# Mutating a nanobody against a molybdopterin synthase subunit

The starting design was a 125-residue nanobody with no reliably predicted placement on its target, the sulfur carrier subunit of molybdopterin synthase from Gammaproteobacteria.

Target sequence: MKILFFAQLKEQLGIDSVDVHISEQTTAKQLLQHLVKENPQWQAFLERDDLMCAVDQVMLSPQDIQNQPIANTQEVAFFPPVTGG

Starting nanobody: QVQLQESGGGTVQPGGSLKLSCSAAPELFSALETHGWFRQAPGQEREFVAGIRASGGRTYYADSVKGRFTISRDNAMNAVYLQMNSVKAEDTAVYYCAALPVPLRGYRDEYFQYWGQGTQVTVSS

Folding the sequences together gives this model.
């Protein structure tokens, strides 16, 4: 699957995309855990409960981030929420 | 702090034209992939008007404005525009600029992360 990083997250990671193949059924939450395991330097930026996610250009709800399966043929985008007052 | 700034609102006669602008700081604008215009009339829910993608320049329009409004993007000016032609009384609303850093297959207002404060458009004789 192709994983895309946008906005501040792209800048923090220093990369805009990675290709990952996962043989098991995975969710966006589990995908983030996998990325941190393979890239420990990314822990500070990916190990958070508030990242936004879109799959094939469709936004996921917080429930879908935890529960919706993602196929290796799909495109997954991560980006941070807007923080502001 | 407002991250998108709308301008160009005002009063216009039926059948007239008005051009709305939406700008952002260069660093923010360069990170935004999807821009949209939404509007909210008194007592109504906010509705989609028009959208544009940075990549490829693809545009989308609500049926109620198709053929009358044109959305465009100017990377040099860090702005998105809504050209409103042949305006009608039902176009009276507060117009909001919205954006986010990823491409989307739908323009639902709950998907957008960045919003302006709105600019009033009033169509009156």
């Amino acid at each position: 699957m192709k994983i895309l990083f946008f906005a501040q997250l792209k800048e923090q990671l220093g990369i805009d995309s990675v290709d990952v193949h996962i043989s098991e059924q995975t969710t966006a939450k589990q995908l983030l855990q996998h990325l941190v395991k393979e890239n420990p330097q990314w822990q500070a930026f990916l190990e958070r409960d508030d990242l936004m996610c879109a799959v094939d250009q469709v936004m996921l709800s917080p429930q879908d981030i935890q529960n919706q399966p993602i196929a290796n043929t799909q495109e997954v985008a991560f980006f941070p929420p807007v923080t502001g007052g | 702090q407002v991250q998108l700034q709308e301008s160009g609102g005002g009063t216009v006669q039926p059948g007239g034209s008005l051009k709305l602008s939406c700008s952002a700081a260069p660093e923010l604008f360069s990170a935004l992939e999807t821009h949209g215009w939404f509007r909210q009339a008194p007592g109504q829910e906010r509705e989609f008007v028009a959208g544009i993608r940075a990549s490829g320049g693809r545009t989308y329009y609500a049926d109620s404005v198709k053929g009358r409004f044109t959305i465009s993007r100017d990377n040099a000016m860090n702005a998105v525009y809504l050209q409103m032609n042949s305006v009608k009384a039902e176009d009276t609303a507060v117009y909001y600029c919205a954006a986010l850093p990823v491409p989307l297959r739908g323009y639902r207002d709950e998907y957008f992360q960045y919003w302006g404060q709105g600019t009033q458009v009033t169509v009156s004789s």

All structures and mutation effects described here were computed, not measured. Numbering runs sequentially along each chain rather than following an antibody scheme. Mutated residues always belong to the nanobody, whose binding loops are CDR1, CDR2 and CDR3.

## Step 1: P101L

Leucine replaced P101, a CDR3 proline with no assignable contacts. The variant scored below the starting design and was discarded. Its placement was also uncertain, leaving no structural explanation.

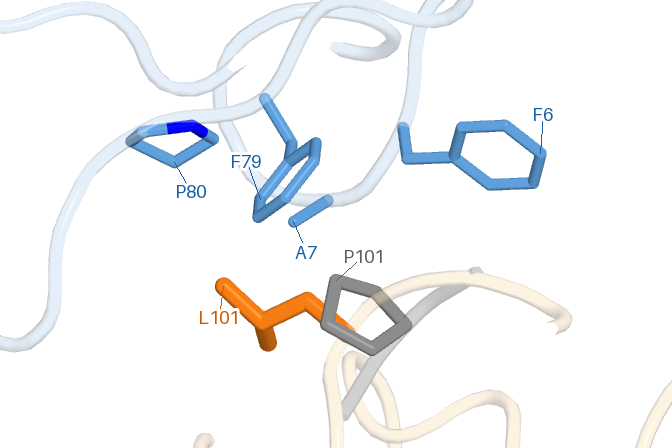
P101L with target F6, A7, F79 and P80; close-ups show old side chains in gray, new ones in orange and target residues in blue. Each close-up shows one of several predicted models, with close polar atoms joined by dashes; the text counts only contacts that most of the models share.

## Step 2: A31D

In CDR1, A31, likewise without a defined partner, became aspartate. This was predicted to strengthen binding and was kept. The nanobody now had a credible placement, with D31 against target A7. The contacts did not readily explain the gain, since D31 also lay near the similarly charged target E11.

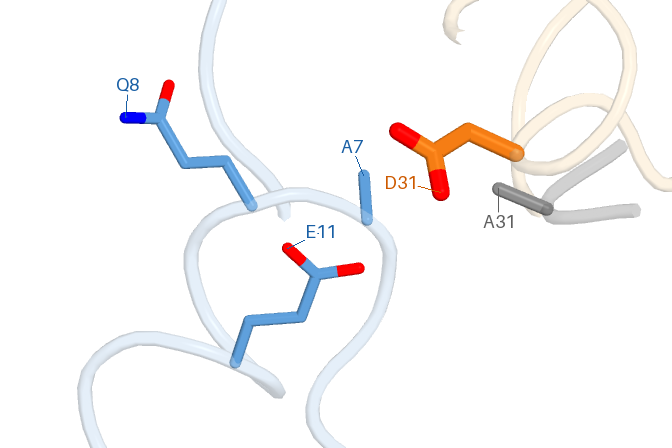
A31D with target A7, Q8 and E11.

## Step 3: Y111W

Y111 in CDR3, which rested against target M59, was enlarged to tryptophan. The variant scored above the best design so far and replaced it. W111 reached both V58 and M59 of the target. Its broader ring probably covered more of this hydrophobic patch, outweighing the loss of a hydrogen bond from nanobody R105 to the target's D56 backbone.

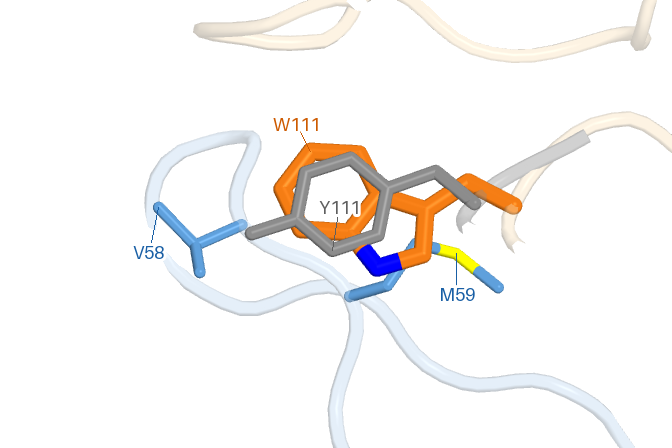
Y111W with target V58 and M59.

## Step 4: R105K and G106H

R105 lay against target Q57, their backbones hydrogen-bonded, while its CDR3 neighbor G106 had no lasting contact. Together, R105K and G106H were predicted to improve binding, and both were retained. Lysine preserved the charge and the Q57 interactions, and histidine found no partner, so the contacts left the gain unexplained.

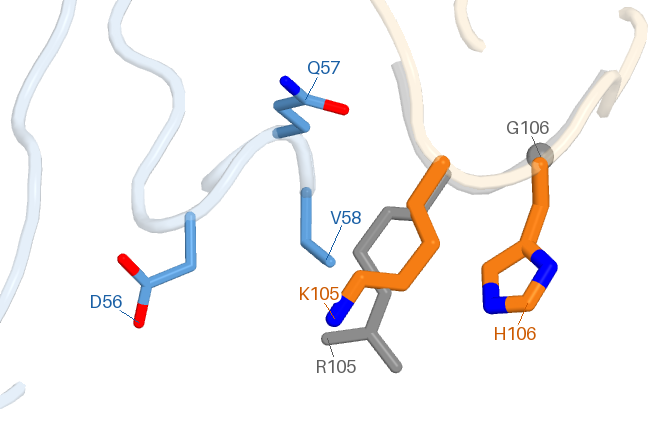
R105K and G106H with target D56, Q57 and V58.

## Step 5: W111L and Y114N

These mutations removed aromatic rings from CDR3, where W111 covered target V58 and M59 and Y114 touched target V82. The pair scored far below the best design so far and was rejected. The nanobody could no longer be placed reliably. Smaller side chains plausibly gave up hydrophobic contact, though this step could not apportion the damage.

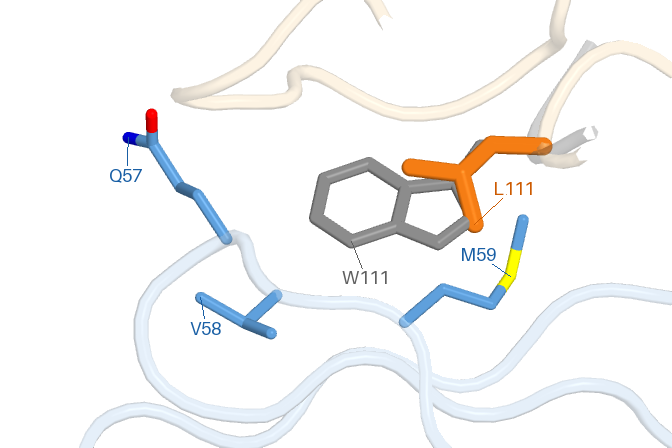
W111L with target Q57, V58 and M59.

## Step 6: R53F, K105Q, Q113L and Y114F

R53 in CDR2 hydrogen-bonded to target Q57, which K105 also engaged. Q113 touched target F79 and V82 and hydrogen-bonded to the target's P80 backbone, while Y114 met target V82. Mutating all four was predicted to weaken binding severely, and none was kept. The placement became uncertain. Removing positive charges and hydrogen-bonding groups may have contributed, but no single mutation could be blamed.

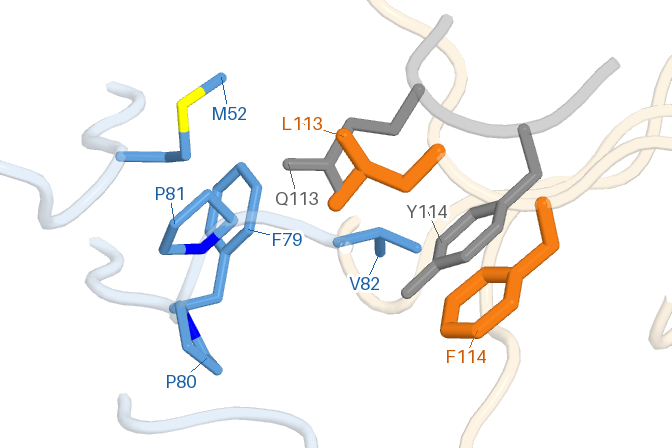
Q113L and Y114F with target M52, F79, P80, P81 and V82.

## Step 7: L100A and R108P

In CDR3, L100 only grazed target M59, and R108 had no persistent partner. With alanine and proline in their places, the design scored above the best so far and was carried forward. Neither new residue held a target contact. Instead, Q113 gained target M52 and lost its hydrogen bond to target P80, while P101 left target A7. The loop may have settled into a more favorable shape.

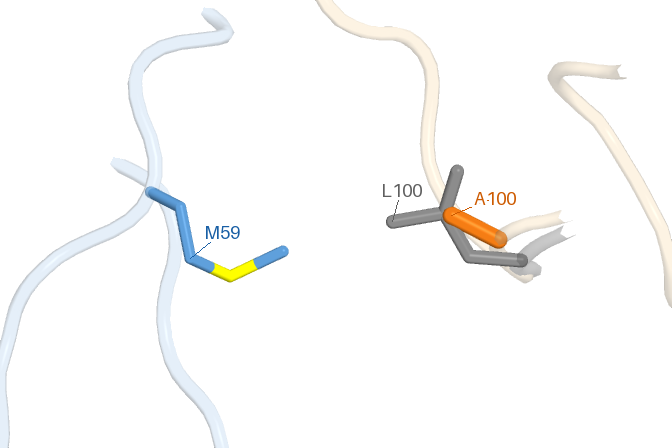
L100A with target M59.

## Step 8: D31S, V102R and P103V

D31 touched target A7; in CDR3, V102 lay against target F6 and F79, and P103 against target F6 and Q57. The triple mutation was predicted to impair binding greatly and was dropped. The nanobody sat differently: S31 lost contact, V103 just brushed target Q57, and R102 formed a backbone-to-backbone hydrogen bond with target M59. A long, charged arginine probably suited the phenylalanine patch poorly, although it was not tested alone.

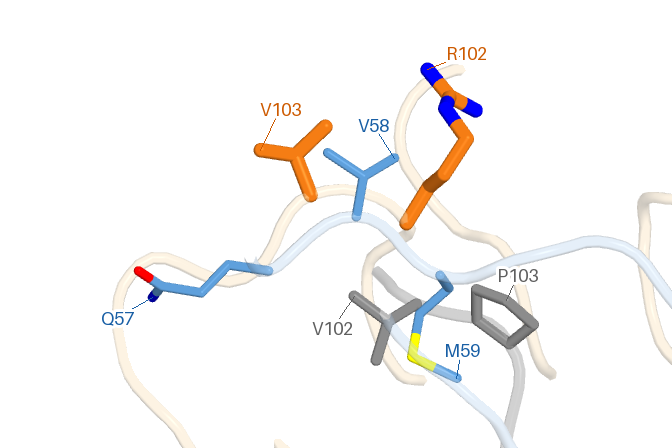
V102R and P103V with target Q57, V58 and M59, the old binder laid onto the new pose.

## Step 9: D31A, R53Q and W111Y

This step restored the original residues at D31, which met target A7, and W111, which spanned target V58 and M59. It also shortened R53, the hydrogen-bond partner of target Q57. The result scored far below the best design so far and was set aside. A31 lost contact, Q53 only skimmed target Q57, Y111 retained just target M59, and Q113 left target M52. Undoing two earlier gains was a likely cause.

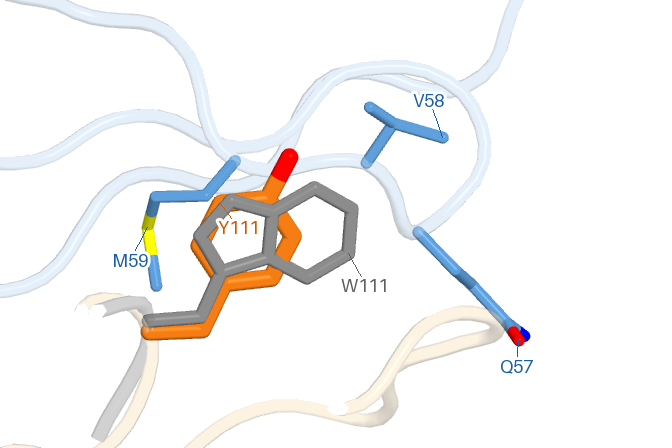
W111Y with target Q57, V58 and M59.

## Step 10: V102A and P103I

V102, against target F6 and F79, was trimmed to alanine, and P103, against target F6 and Q57, became isoleucine. The pair was predicted to weaken binding sharply and was discarded. No dependable placement remained. Both replacements were nonpolar, suggesting that this patch also needed valine's bulk, proline's rigidity or both.

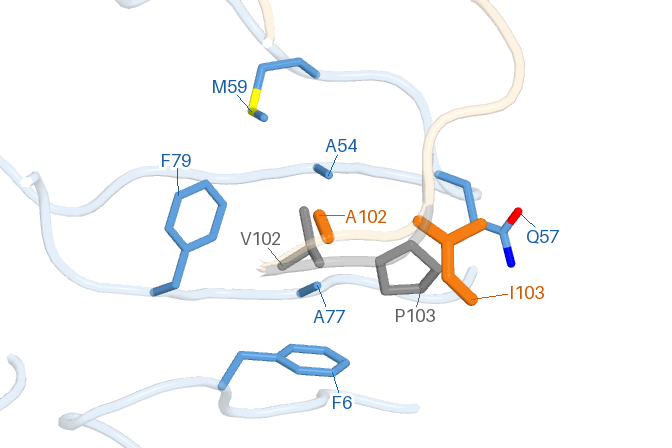
V102A and P103I with target F6, A54, Q57, M59, A77 and F79, the variant laid onto the earlier design's pose.

## Step 11: H35N, R53Q and Q113M

H35 in CDR1 had no regular partner, R53 hydrogen-bonded to target Q57, and Q113 touched target M52, F79 and V82. Mutating them together was predicted to strengthen binding, and all were adopted. N35 stayed off the target, Q53 maintained the hydrogen bond, and M113 kept target F79 and V82. Methionine may have suited these nonpolar neighbors better than glutamine, but its contribution was not isolated.

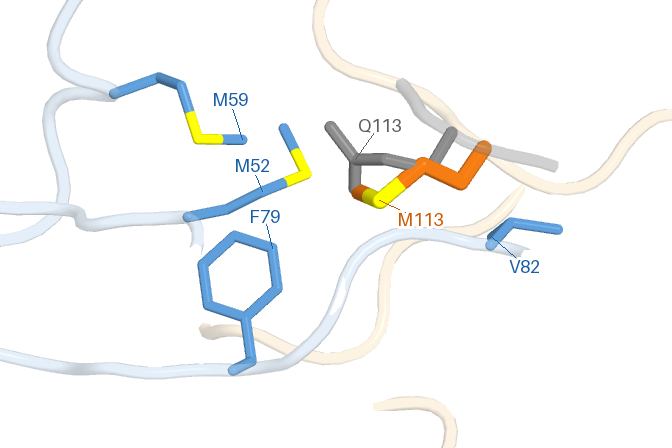
Q113M with target M52, M59, F79 and V82.

## Step 12: W111L

W111, still covering target V58 and M59, was changed to leucine on its own. This variant scored far below the best design so far, so tryptophan stayed. The placement again became unreliable. With tryptophan also outscoring tyrosine, the patch appeared to favor a broad aromatic surface over hydrophobicity alone.

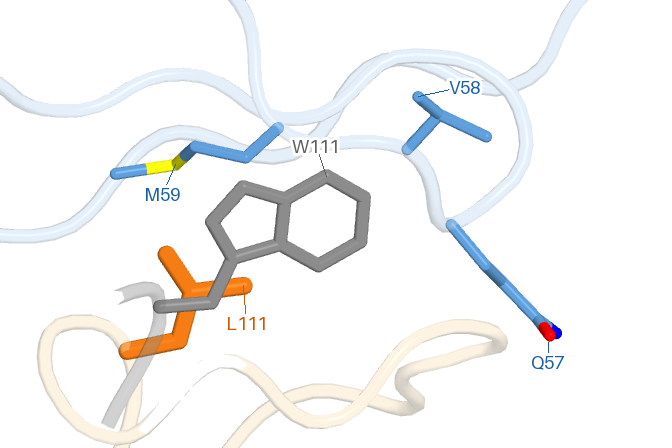
W111L with target Q57, V58 and M59.

## Step 13: D109P

Proline replaced D109, a CDR3 residue without a consistent target contact. Predicted binding was essentially unchanged, and the mutation was not adopted. P109 also stayed clear of the target, which probably explained the tolerance.

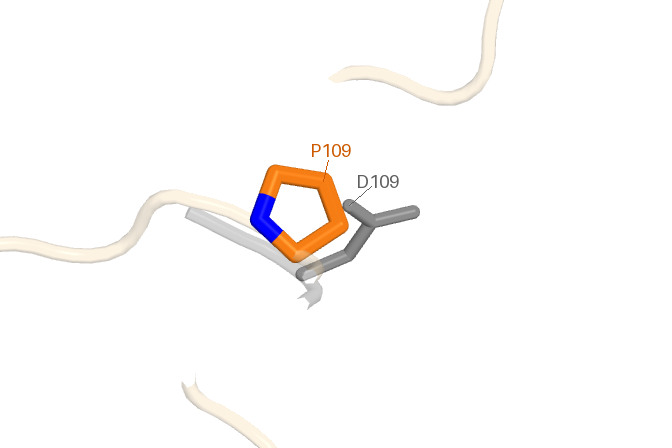
D109P, with no target residue close enough to be drawn.

## Step 14: S30A and K105R

S30 in CDR1 had no lasting partner, whereas K105 touched target Q57 and V58 and shared a backbone hydrogen bond with the former. The double mutant scored about level with the best design so far and was not kept. A30 found no partner. R105 preserved lysine's contacts and added a hydrogen bond to the target's D56 backbone, yet the pair brought no evident benefit.

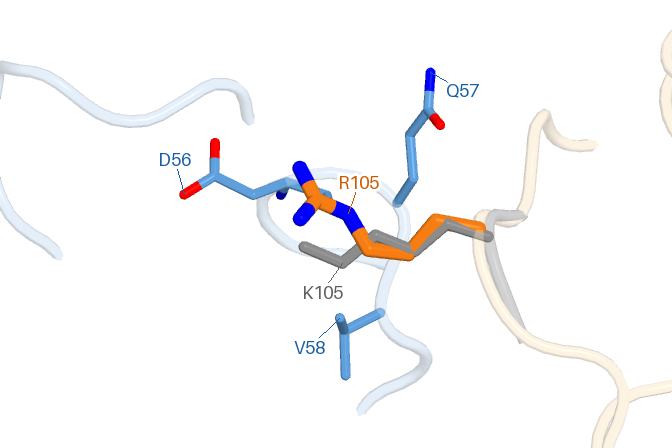
K105R with target D56, Q57 and V58.

## Step 15: M113F

M113, lying against target F79 and V82, became phenylalanine. This made little difference to predicted binding, and methionine remained. The ring additionally reached target M52 and M59, so the site apparently had room for more bulk without rewarding it.

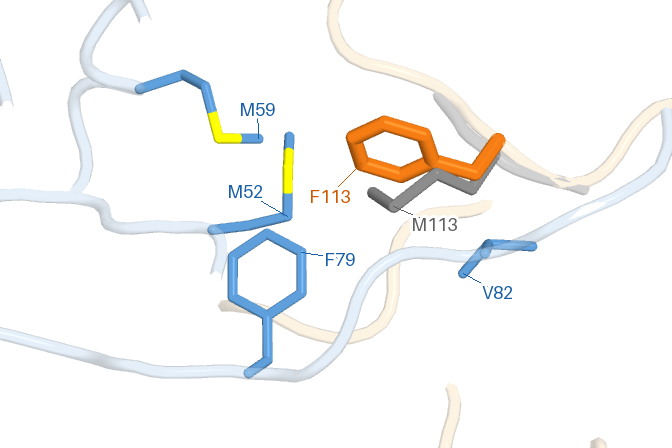
M113F with target M52, M59, F79 and V82.

## Step 16: S30A, K105R, Y107F and D109P

Of the residues mutated here, only K105 steadily engaged the target, at Q57 and V58. The combination was predicted to improve binding and became the best design so far. R105 again hydrogen-bonded to the target's D56 backbone, M113 gained target M59, and A30, F107 and P109 stayed out of contact. The other mutations had been neutral earlier, so Y107F in CDR3, or the combination, may have helped shape the loop.

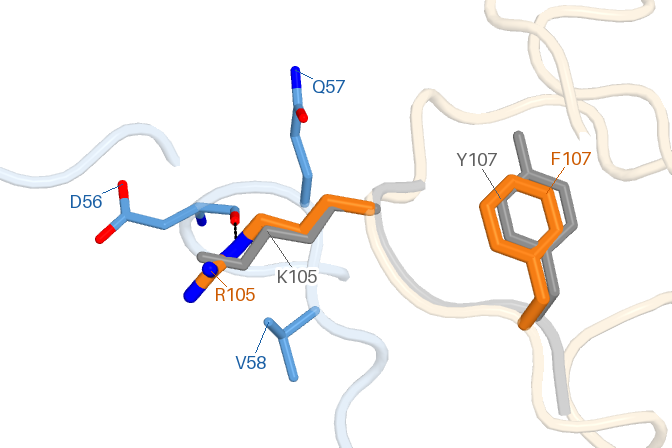
K105R and Y107F with target D56, Q57 and V58.

## Step 17: R105F

Phenylalanine replaced R105, which touched target Q57 and V58 and hydrogen-bonded to the backbones of target D56 and Q57. The mutation was predicted to impair binding severely and was rejected. The nanobody lost its defined placement. Since lysine had also served here, a flexible, positive side chain probably suited the surroundings of the acidic target D56 better than a rigid, nonpolar ring.

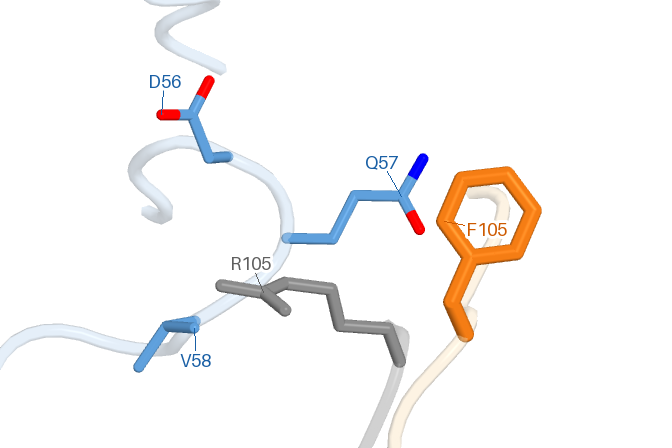
R105F with target D56, Q57 and V58.

## The final design

The design from step 16 was the best overall, scoring far above the start with a confidently predicted interface.

Final nanobody: QVQLQESGGGTVQPGGSLKLSCSAAPELFADLETNGWFRQAPGQEREFVAGIQASGGRTYYADSVKGRFTISRDNAMNAVYLQMNSVKAEDTAVYYCAAAPVPLRHFPPEWFMYWGQGTQVTVSS

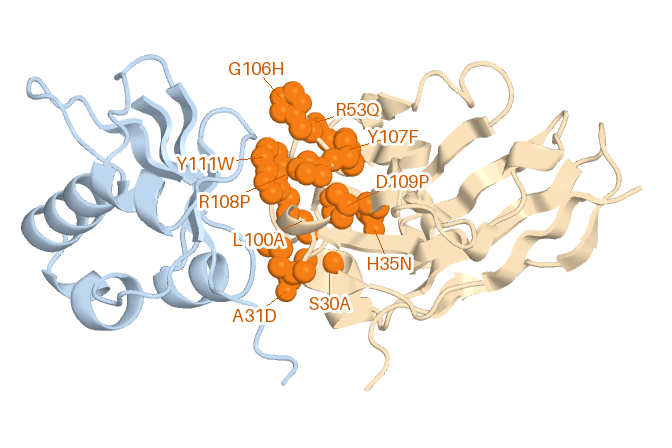
The whole final complex, with the target pale blue, the binder pale orange and side chains that differ from the start as orange spheres.

## What the target wants from a binder

The predictions favored a largely hydrophobic interface carried by CDR3. Nanobody P101, V102 and P103 together covered target F6 and F79, while L104 met target M59. Position 111 was best filled by tryptophan, across target V58 and M59. Methionine or phenylalanine served at 113, against target F79 and V82, with Y114 alongside.

At the polar edge, the predictions favored arginine or lysine at 105, its backbone paired with target Q57, and accepted glutamine or arginine at 53 as that residue's hydrogen-bond partner. In CDR1, aspartate was preferred to alanine at 31, beside target A7, and E33 met target F6.

The predictions argued against shrinking W111, putting phenylalanine at 105 or replacing the V102–P103 pair. Losing the ring at 114 was suspect, though never tested alone.